# Nanobody swaps against a Bdellovibrio DNA repair protein

The target was a DNA repair protein from an unclassified Bdellovibrio, possibly a single domain of it.

Target sequence: MVRTSILKTNVKSHYVIDSAEKVFQLLNPNYNAYAEEFWGVYLTHQMELIKMSMVHKGTLNSCKIHPRDLFREAVHANAFALIIAHNHTSQNVEPSLEDIRITKKLLKCAKLLEIPILDHVIYTKEKYFSFGEAKLF

Starting nanobody, numbered sequentially along the chain: QVQLQESGGGLVQPGGSLRLSCAASGSNFRFLIIGWYRQVPGKERELVATIAPDGETDFADSARGRFTISRGNAKNTVYLQMNNLKPEDTAVYYCWSEYVLREGEETWGQGTQVTVSS

This is the structural model for those sequences.
Amino acid sequence: MVRTSILKTNVKSHYVIDSAEKVFQLLNPNYNAYAEEFWGVYLTHQMELIKMSMVHKGTLNSCKIHPRDLFREAVHANAFALIIAHNHTSQNVEPSLEDIRITKKLLKCAKLLEIPILDHVIYTKEKYFSFGEAKLF
Amino acid sequence: QVQLQESGGGLVQPGGSLRLSCAASGSNFRFLIIGWYRQVPGKERELVATIAPDGETDFADSARGRFTISRGNAKNTVYLQMNNLKPEDTAVYYCWSEYVLREGEETWGQGTQVTVSS
């Protein structure tokens, strides 16, 4: 009896974002060494990527990240959850005080809207820092 | 794991001053709200002061104006300067911390005795 070797050779995987490393892999190919970019990564309840959107570009310590901009995209995408991410133009992935303030503000908004932020990932060309991996959430 | 070690307690006369120190070990100092509680025997611990990573402070009414709190990031240490001490400030002072983004997971030091008596 001949078995049909069919399904796994032609099936593409869904793009599941279930770790900070996958967020890094998603964003790192377009790493910007010259400007900070703040991204929303919007997910289904099965952790499948719906889309990613740059919600701000420019120095975060002098910029205001508006929850409205981040969560507008979540509502339009009908997202179950999101991950936030931004790059540092230095080689340092350690969160700044501004990063902590922004994260706290967005977490409060996420709680009110019931669209959870699952992680915050900071990345450079070579490495990343995850608030979730560091047990800061 | 965060570990907290207090120092600087002791005996002082009314009107005197003491400086308490709380050293936080571990890599997470800049994510911690750190502060001080005190306890008189037979009573519940009460807040004295806290300081957040960005320098925002909170004080109990009994401490406001007499005590200051500061944060030495280079030494991972929080300081409580207690001035114009009164006998009612006599207590065991505990350093306390919690994560700024994750409330409810507290860490406590072992306590240091402050005694204000003539």
């Amino acid at each position: 009896m001949v078995r049909t070797s069919i399904l796994k050779t032609n099936v593409k995987s869904h793009y599941v974002i279930d770790s900070a490393e996958k967020v890094f892999q998603l964003l790192n190919p377009n790493y910007n060494a010259y400007a900070e970019e703040f991204w929303g990564v919007y997910l289904t309840h099965q952790m499948e990527l719906i889309k990613m959107s740059m919600v701000h570009k420019g120095t975060l310590n002098s910029c205001k990240i508006h929850p409205r901009d981040l969560f507008r995209e979540a509502v339009h995408a009908n997202a179950f959850a999101l991950i936030i991410a931004h790059n540092h133009t230095s080689q340092n992935v350690e969160p700044s005080l501004e990063d902590i303030r922004i994260t706290k503000k967005l977490l409060k908004c996420a709680k009110l809207l019931e669209i959870p932020i699952l992680d915050h990932v900071i990345y450079t060309k070579e490495k990343y820092f995850s608030f979730g991996e560091a047990k800061l959430f | 794991q965060v570990q907290l070690q207090e120092s600087g307690g002791g005996l002082v006369q009314p009107g005197g001053s003491l400086r308490l120190s709380c050293a936080a070990s571990g890599s997470n100092f800049r994510f911690l709200i750190i502060g001080w509680y005190r306890q008189v025997p037979g009573k519940e611990r009460e807040l004295v002061a806290t300081i957040a990573p960005d320098g925002e402070t909170d004080f109990a009414d009994s401490a406001r104006g007499r005590f200051t709190i500061s944060r030495g990031n280079a030494k991972n240490t929080v300081y409580l300067q207690m001035n114009n001490l009164k006998p009612e400030d006599t207590a065991v002072y505990y350093c306390w911390s919690e994560y700024v983004l994750r409330e409810g997971e507290e860490t406590w030091g072992q306590g240091t005795q402050v005694t204000v008596s003539s």

All structures and binding changes here were computational predictions, not measurements.

## Candidate 1: R30M/L101E/R102W

In the binder, R30 (CDR1) formed a salt bridge with target E94. CDR3's L101 nestled against target T103, K104, L107, F131 and F137, while R102 hydrogen-bonded to the target's K135 backbone and leaned on F137.

Predicted affinity fell sharply, and no reliable pose emerged. Placing a charge in a largely hydrophobic patch was a plausible cause, though both arginines were lost too.

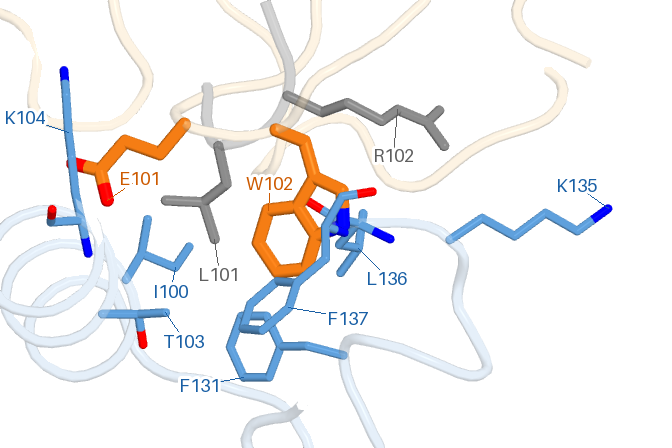
L101E/R102W overlaid on the parent's pose near target K104, F131 and F137, with old side chains gray, new ones orange and target residues blue. Each close-up shows one of several predicted models, with close polar atoms joined by dashes; a bond that most other predictions lack is treated as absent in the text.

## Candidate 2: D54S/V100I

Binder D54 (CDR2) made a salt bridge to target R101, and binder V100 (CDR3) rested on target K104.

The pair was expected to hurt. The binding geometry became uncertain, perhaps because neutral serine could not replace the charge pairing.

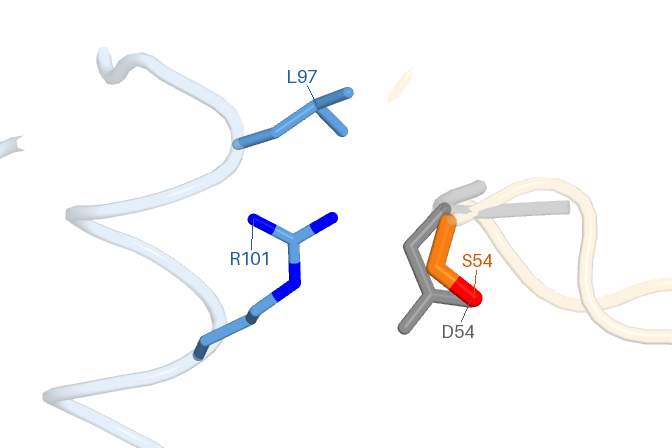
D54S overlaid on the parent's pose beside target L97 and R101.

## Candidate 3: Y99I/R102D

Both swaps lay in CDR3, where Y99 covered target L136 and R102 engaged target K135 and F137.

Binding was predicted to weaken, with no dependable pose. Short, acidic aspartate probably could not match arginine's reach along the target's tail.

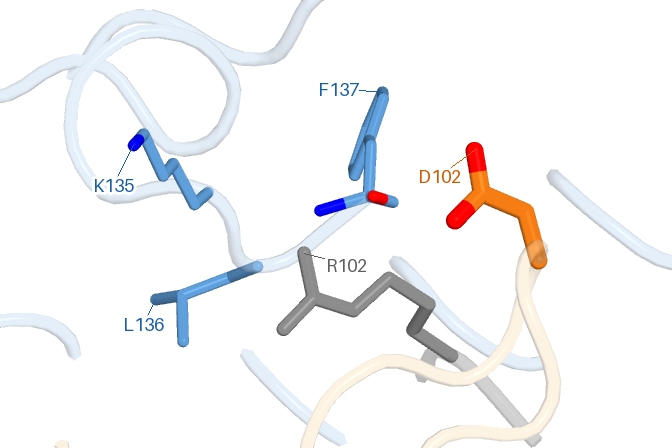
R102D overlaid on the parent's pose near target K135, L136 and F137.

## Candidate 4: D54E/Y99R

These swaps lengthened the acid paired with target R101 and replaced the ring on target L136 with a cation.

Predicted affinity fell, and the placement was unresolved. The salt bridge may have depended on aspartate's length, or arginine may have suited a leucine neighbor poorly.

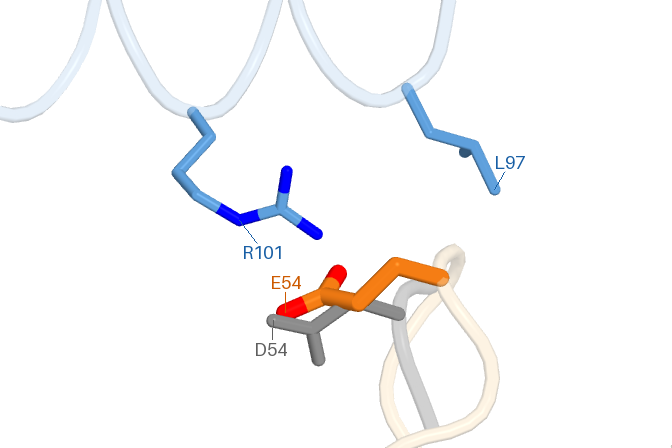
D54E with target L97 and R101.

## Candidate 5: D54E/L101I

D54E returned opposite target R101, alongside an isomer of the leucine that filled the patch around target L107 and F131.

Even these conservative swaps were expected to hurt, and the complex could not be modelled reliably. Shape seemed to matter beyond charge or hydrophobicity, since isoleucine branches closer to the backbone and glutamate reaches farther.

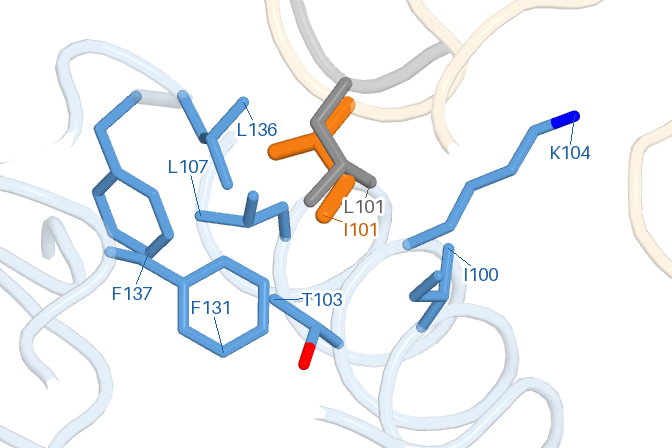
L101I among target T103, K104, L107, F131 and F137.

## Candidate 6: F31L/P53A/D54N

Binder F31 (CDR1) sat against target P95, I100 and L136. In CDR2, P53 only grazed target L97, and D54 paired with target R101.

The trio was predicted to weaken binding greatly and gave no trustworthy pose. Losing a broad aromatic face and a charge together could have explained this.

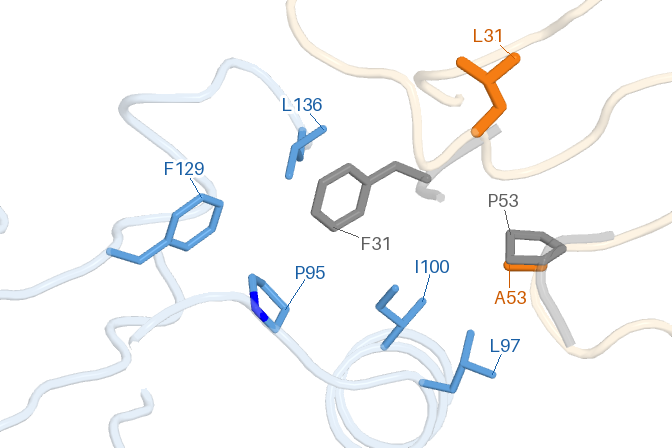
F31L/P53A overlaid on the parent's pose near target P95, L97, I100 and L136.

## Candidate 7: F31I/Y99L

Two binder rings that shared target L136 became aliphatic side chains; F31 had also covered target P95 and I100.

Predicted affinity dropped steeply, leaving the pose in doubt. The smaller replacements probably covered this nonpolar surface less completely.

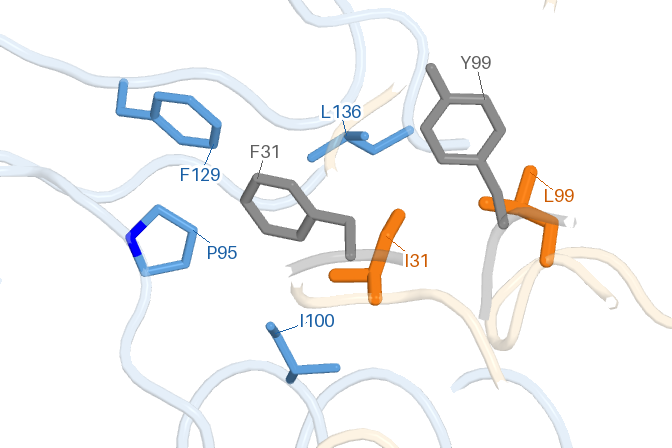
F31I/Y99L near target P95, I100 and L136.

## Candidate 8: P53I

This single CDR2 swap replaced the proline that just brushed target L97.

It was predicted to strengthen binding, and the candidate became the parent. I53 packed against target L97 and I100, suggesting that the longer hydrophobic side chain reached helix surface that proline had left unused. Binder D54 also settled against L97, while binder N28 gained contact with target L136 and a hydrogen bond to the target's A134 backbone.

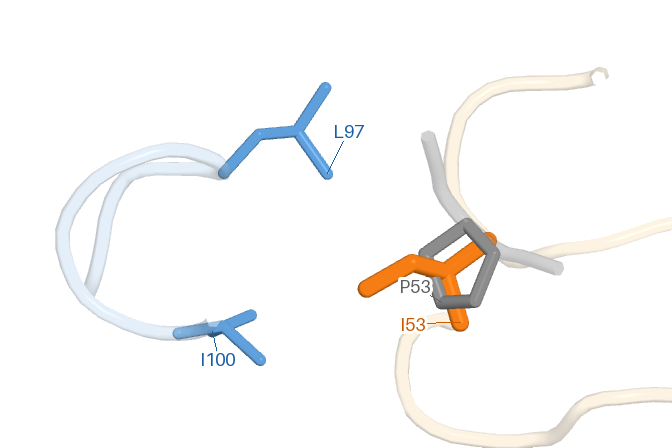
P53I beside target L97 and I100.

## Candidate 9: F31I/I53G/L101S

Each CDR had a hydrophobic contact altered: F31 on target P95, I100 and L136, I53 on target L97 and I100, and L101 around target L107 and F131.

The combination was expected to hurt badly. No convincing pose remained, probably because so much nonpolar packing was removed at once.

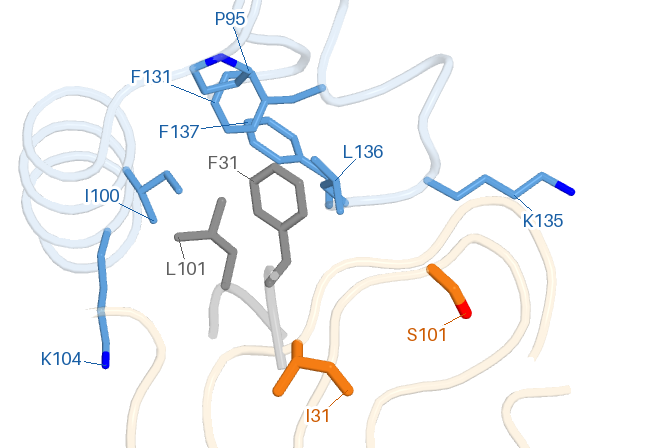
L101S/F31I overlaid on the parent's pose near target P95, I100, F131 and L136.

## Candidate 10: T57A/Y99N

Binder T57 (CDR2) had no consistent target contact, whereas Y99 lay against target L136.

Predicted affinity fell. A57 stayed clear of the target, and N99 only skimmed L136. Reduced packing may have contributed, although neither swap was tested alone.

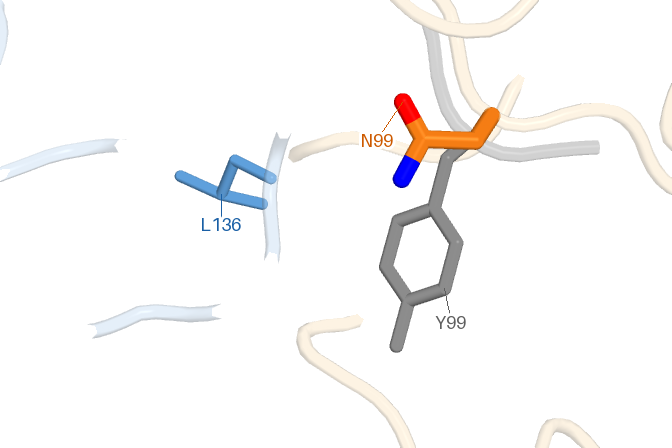
Y99N beside target L136.

## Candidate 11: N28G/F31I/L101S

In CDR1, N28 contacted target A134 and L136, and F31 covered target P95, I100 and L136. Binder L101 occupied the patch around target F131.

A large fall in predicted affinity followed, without a credible pose. As in candidate 9, the shared F31I/L101S pair was the likely burden.

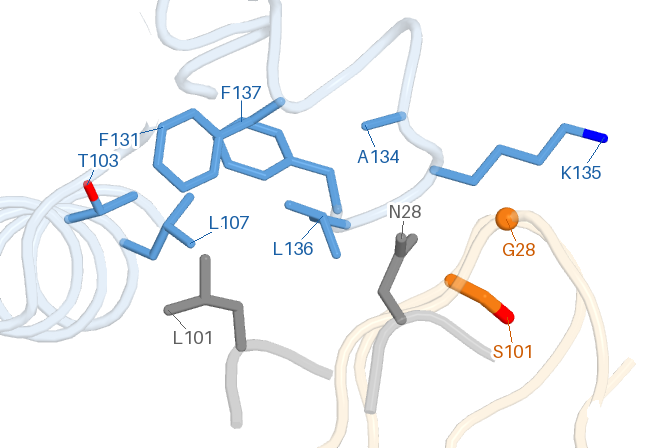
L101S/N28G overlaid on the parent's pose near target L107, F131, A134 and L136.

## Candidate 12: N28I/Y99N/E105D

Binder N28 hydrogen-bonded to the target's A134 backbone and, like Y99, touched target L136. Binder E105 (CDR3) had no lasting contact.

The set was expected to help, and all three swaps were carried forward. I28 packed on L136 without the hydrogen bond, N99 lightly touched target K135 and L136, and D105 made no stable contact. Isoleucine may have supplied the nonpolar cover that tyrosine gave up, which would fit the contrast with candidate 10, but no swap was isolated.

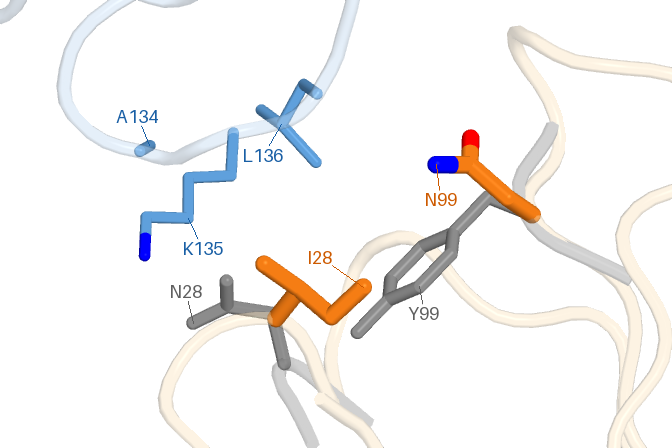
N28I/Y99N with target A134, K135 and L136.

## Candidate 13: F31Y/L101S

These swaps added a hydroxyl to the ring on target P95, I100 and L136, and shortened the leucine against target L107, F131 and F137.

Binding was predicted to weaken severely, and the pose was indeterminate. Both swaps brought polarity to hydrophobic surfaces, a likely penalty that could not be divided between them.

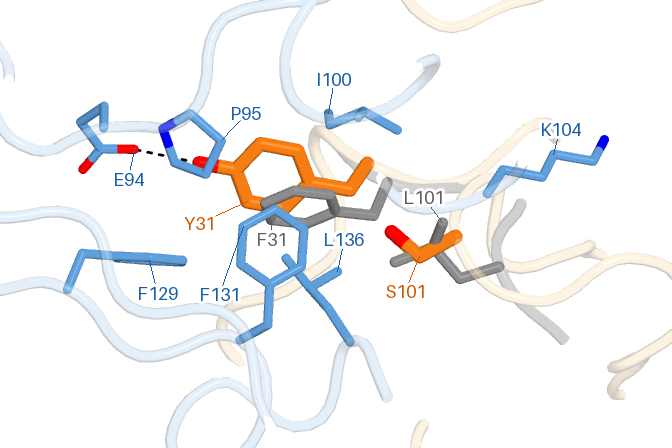
L101S/F31Y near target P95, I100, F131 and L136.

## Candidate 14: E103D

Binder E103 (CDR3) made only glancing contact with target K108.

Predicted affinity was essentially unchanged, so the parent stayed. The shorter D103 lost that contact, which had apparently contributed little.

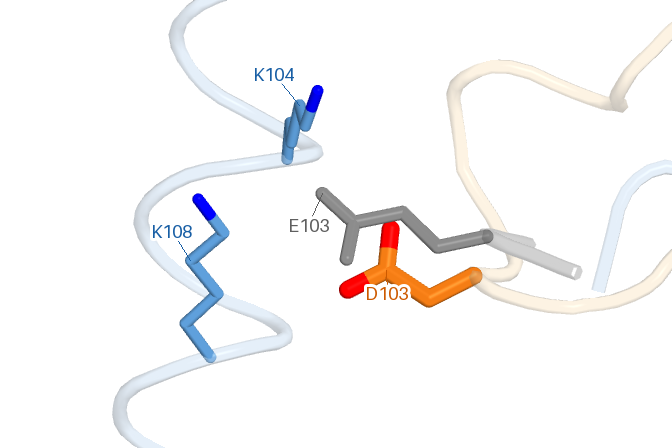
E103D near target K104 and K108.

## Candidate 15: I33D/T57A

Neither binder I33 (CDR1) nor T57 (CDR2) touched the target consistently.

Predicted affinity rose, making this the new parent. Neither replacement gained a steady contact, and binder R102 lost a hydrogen bond it had been making to the target's F137 backbone. The contacts did not explain the gain.

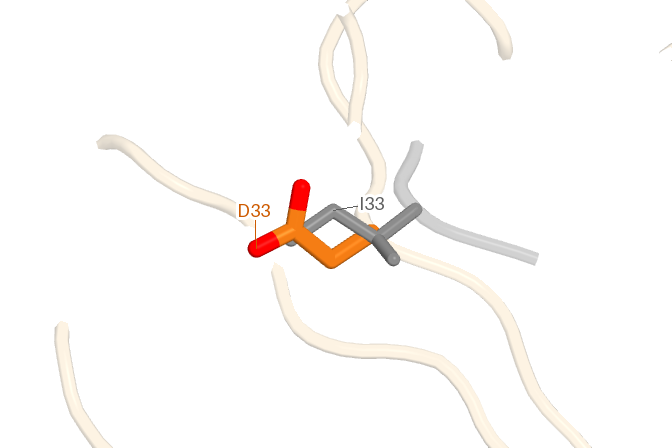
I33D, with no target residue close enough to draw.

## Candidate 16: R30F/L101N/R102F

In this parent, R30 hydrogen-bonded to the target's P95 backbone, L101 still filled its patch around target F131, and R102 lay along target L136 and F137.

The swaps were expected to hurt greatly and yielded no reliable complex. Asparagine probably suited the leucine's site poorly, and phenylalanine lacked arginine's flexibility and side-chain hydrogen-bond donors.

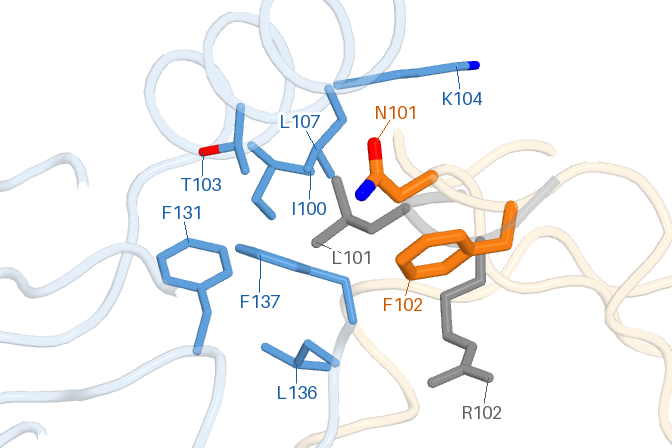
L101N/R102F overlaid on the parent's pose near target L107, F131, L136 and F137.

## What the predictions favored

Candidate 15 was the best overall, carrying N28I/I33D/P53I/T57A/Y99N/E105D. It had a confidently modelled interface and far higher predicted affinity than the start.

Final sequence: QVQLQESGGGLVQPGGSLRLSCAASGSIFRFLDIGWYRQVPGKERELVATIAIDGEADFADSARGRFTISRGNAKNTVYLQMNNLKPEDTAVYYCWSENVLREGDETWGQGTQVTVSS

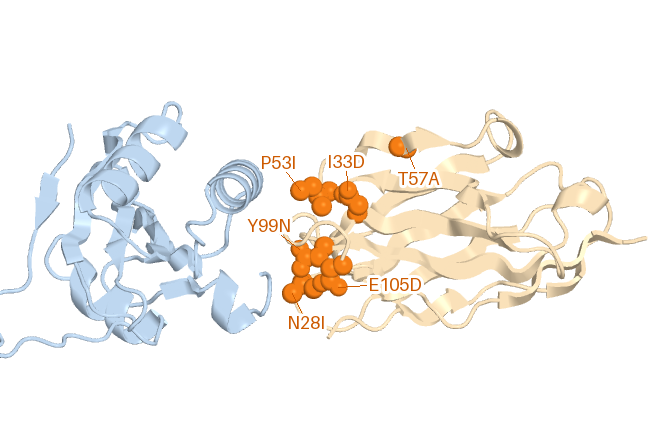
The final complex, with the target pale blue, the binder pale orange and side chains that differ from the start as orange spheres.

The predictions favored well-fitted hydrophobic side chains at three binder positions: F31 on target P95, I100 and L136; I53 on target L97 and I100; and L101 against target T103, K104, L107, F131 and F137. Only P53I showed a predicted benefit on its own. Binder I28 and R102 added cover on target L136, with R102 also reaching F137.

Polar contacts completed the interface. The short acid D54 paired with target R101, while binder R30 and N99 hydrogen-bonded to the target backbone at P95 and L136, respectively. Asparagine at 99 was favored only in the company of N28I/E105D.

Every candidate that replaced binder R30, F31, D54, L101 or R102 lost predicted affinity, though always with other swaps present. The predictions therefore favored keeping those residues, and above all avoiding smaller or more polar side chains at binder positions 31 and 101.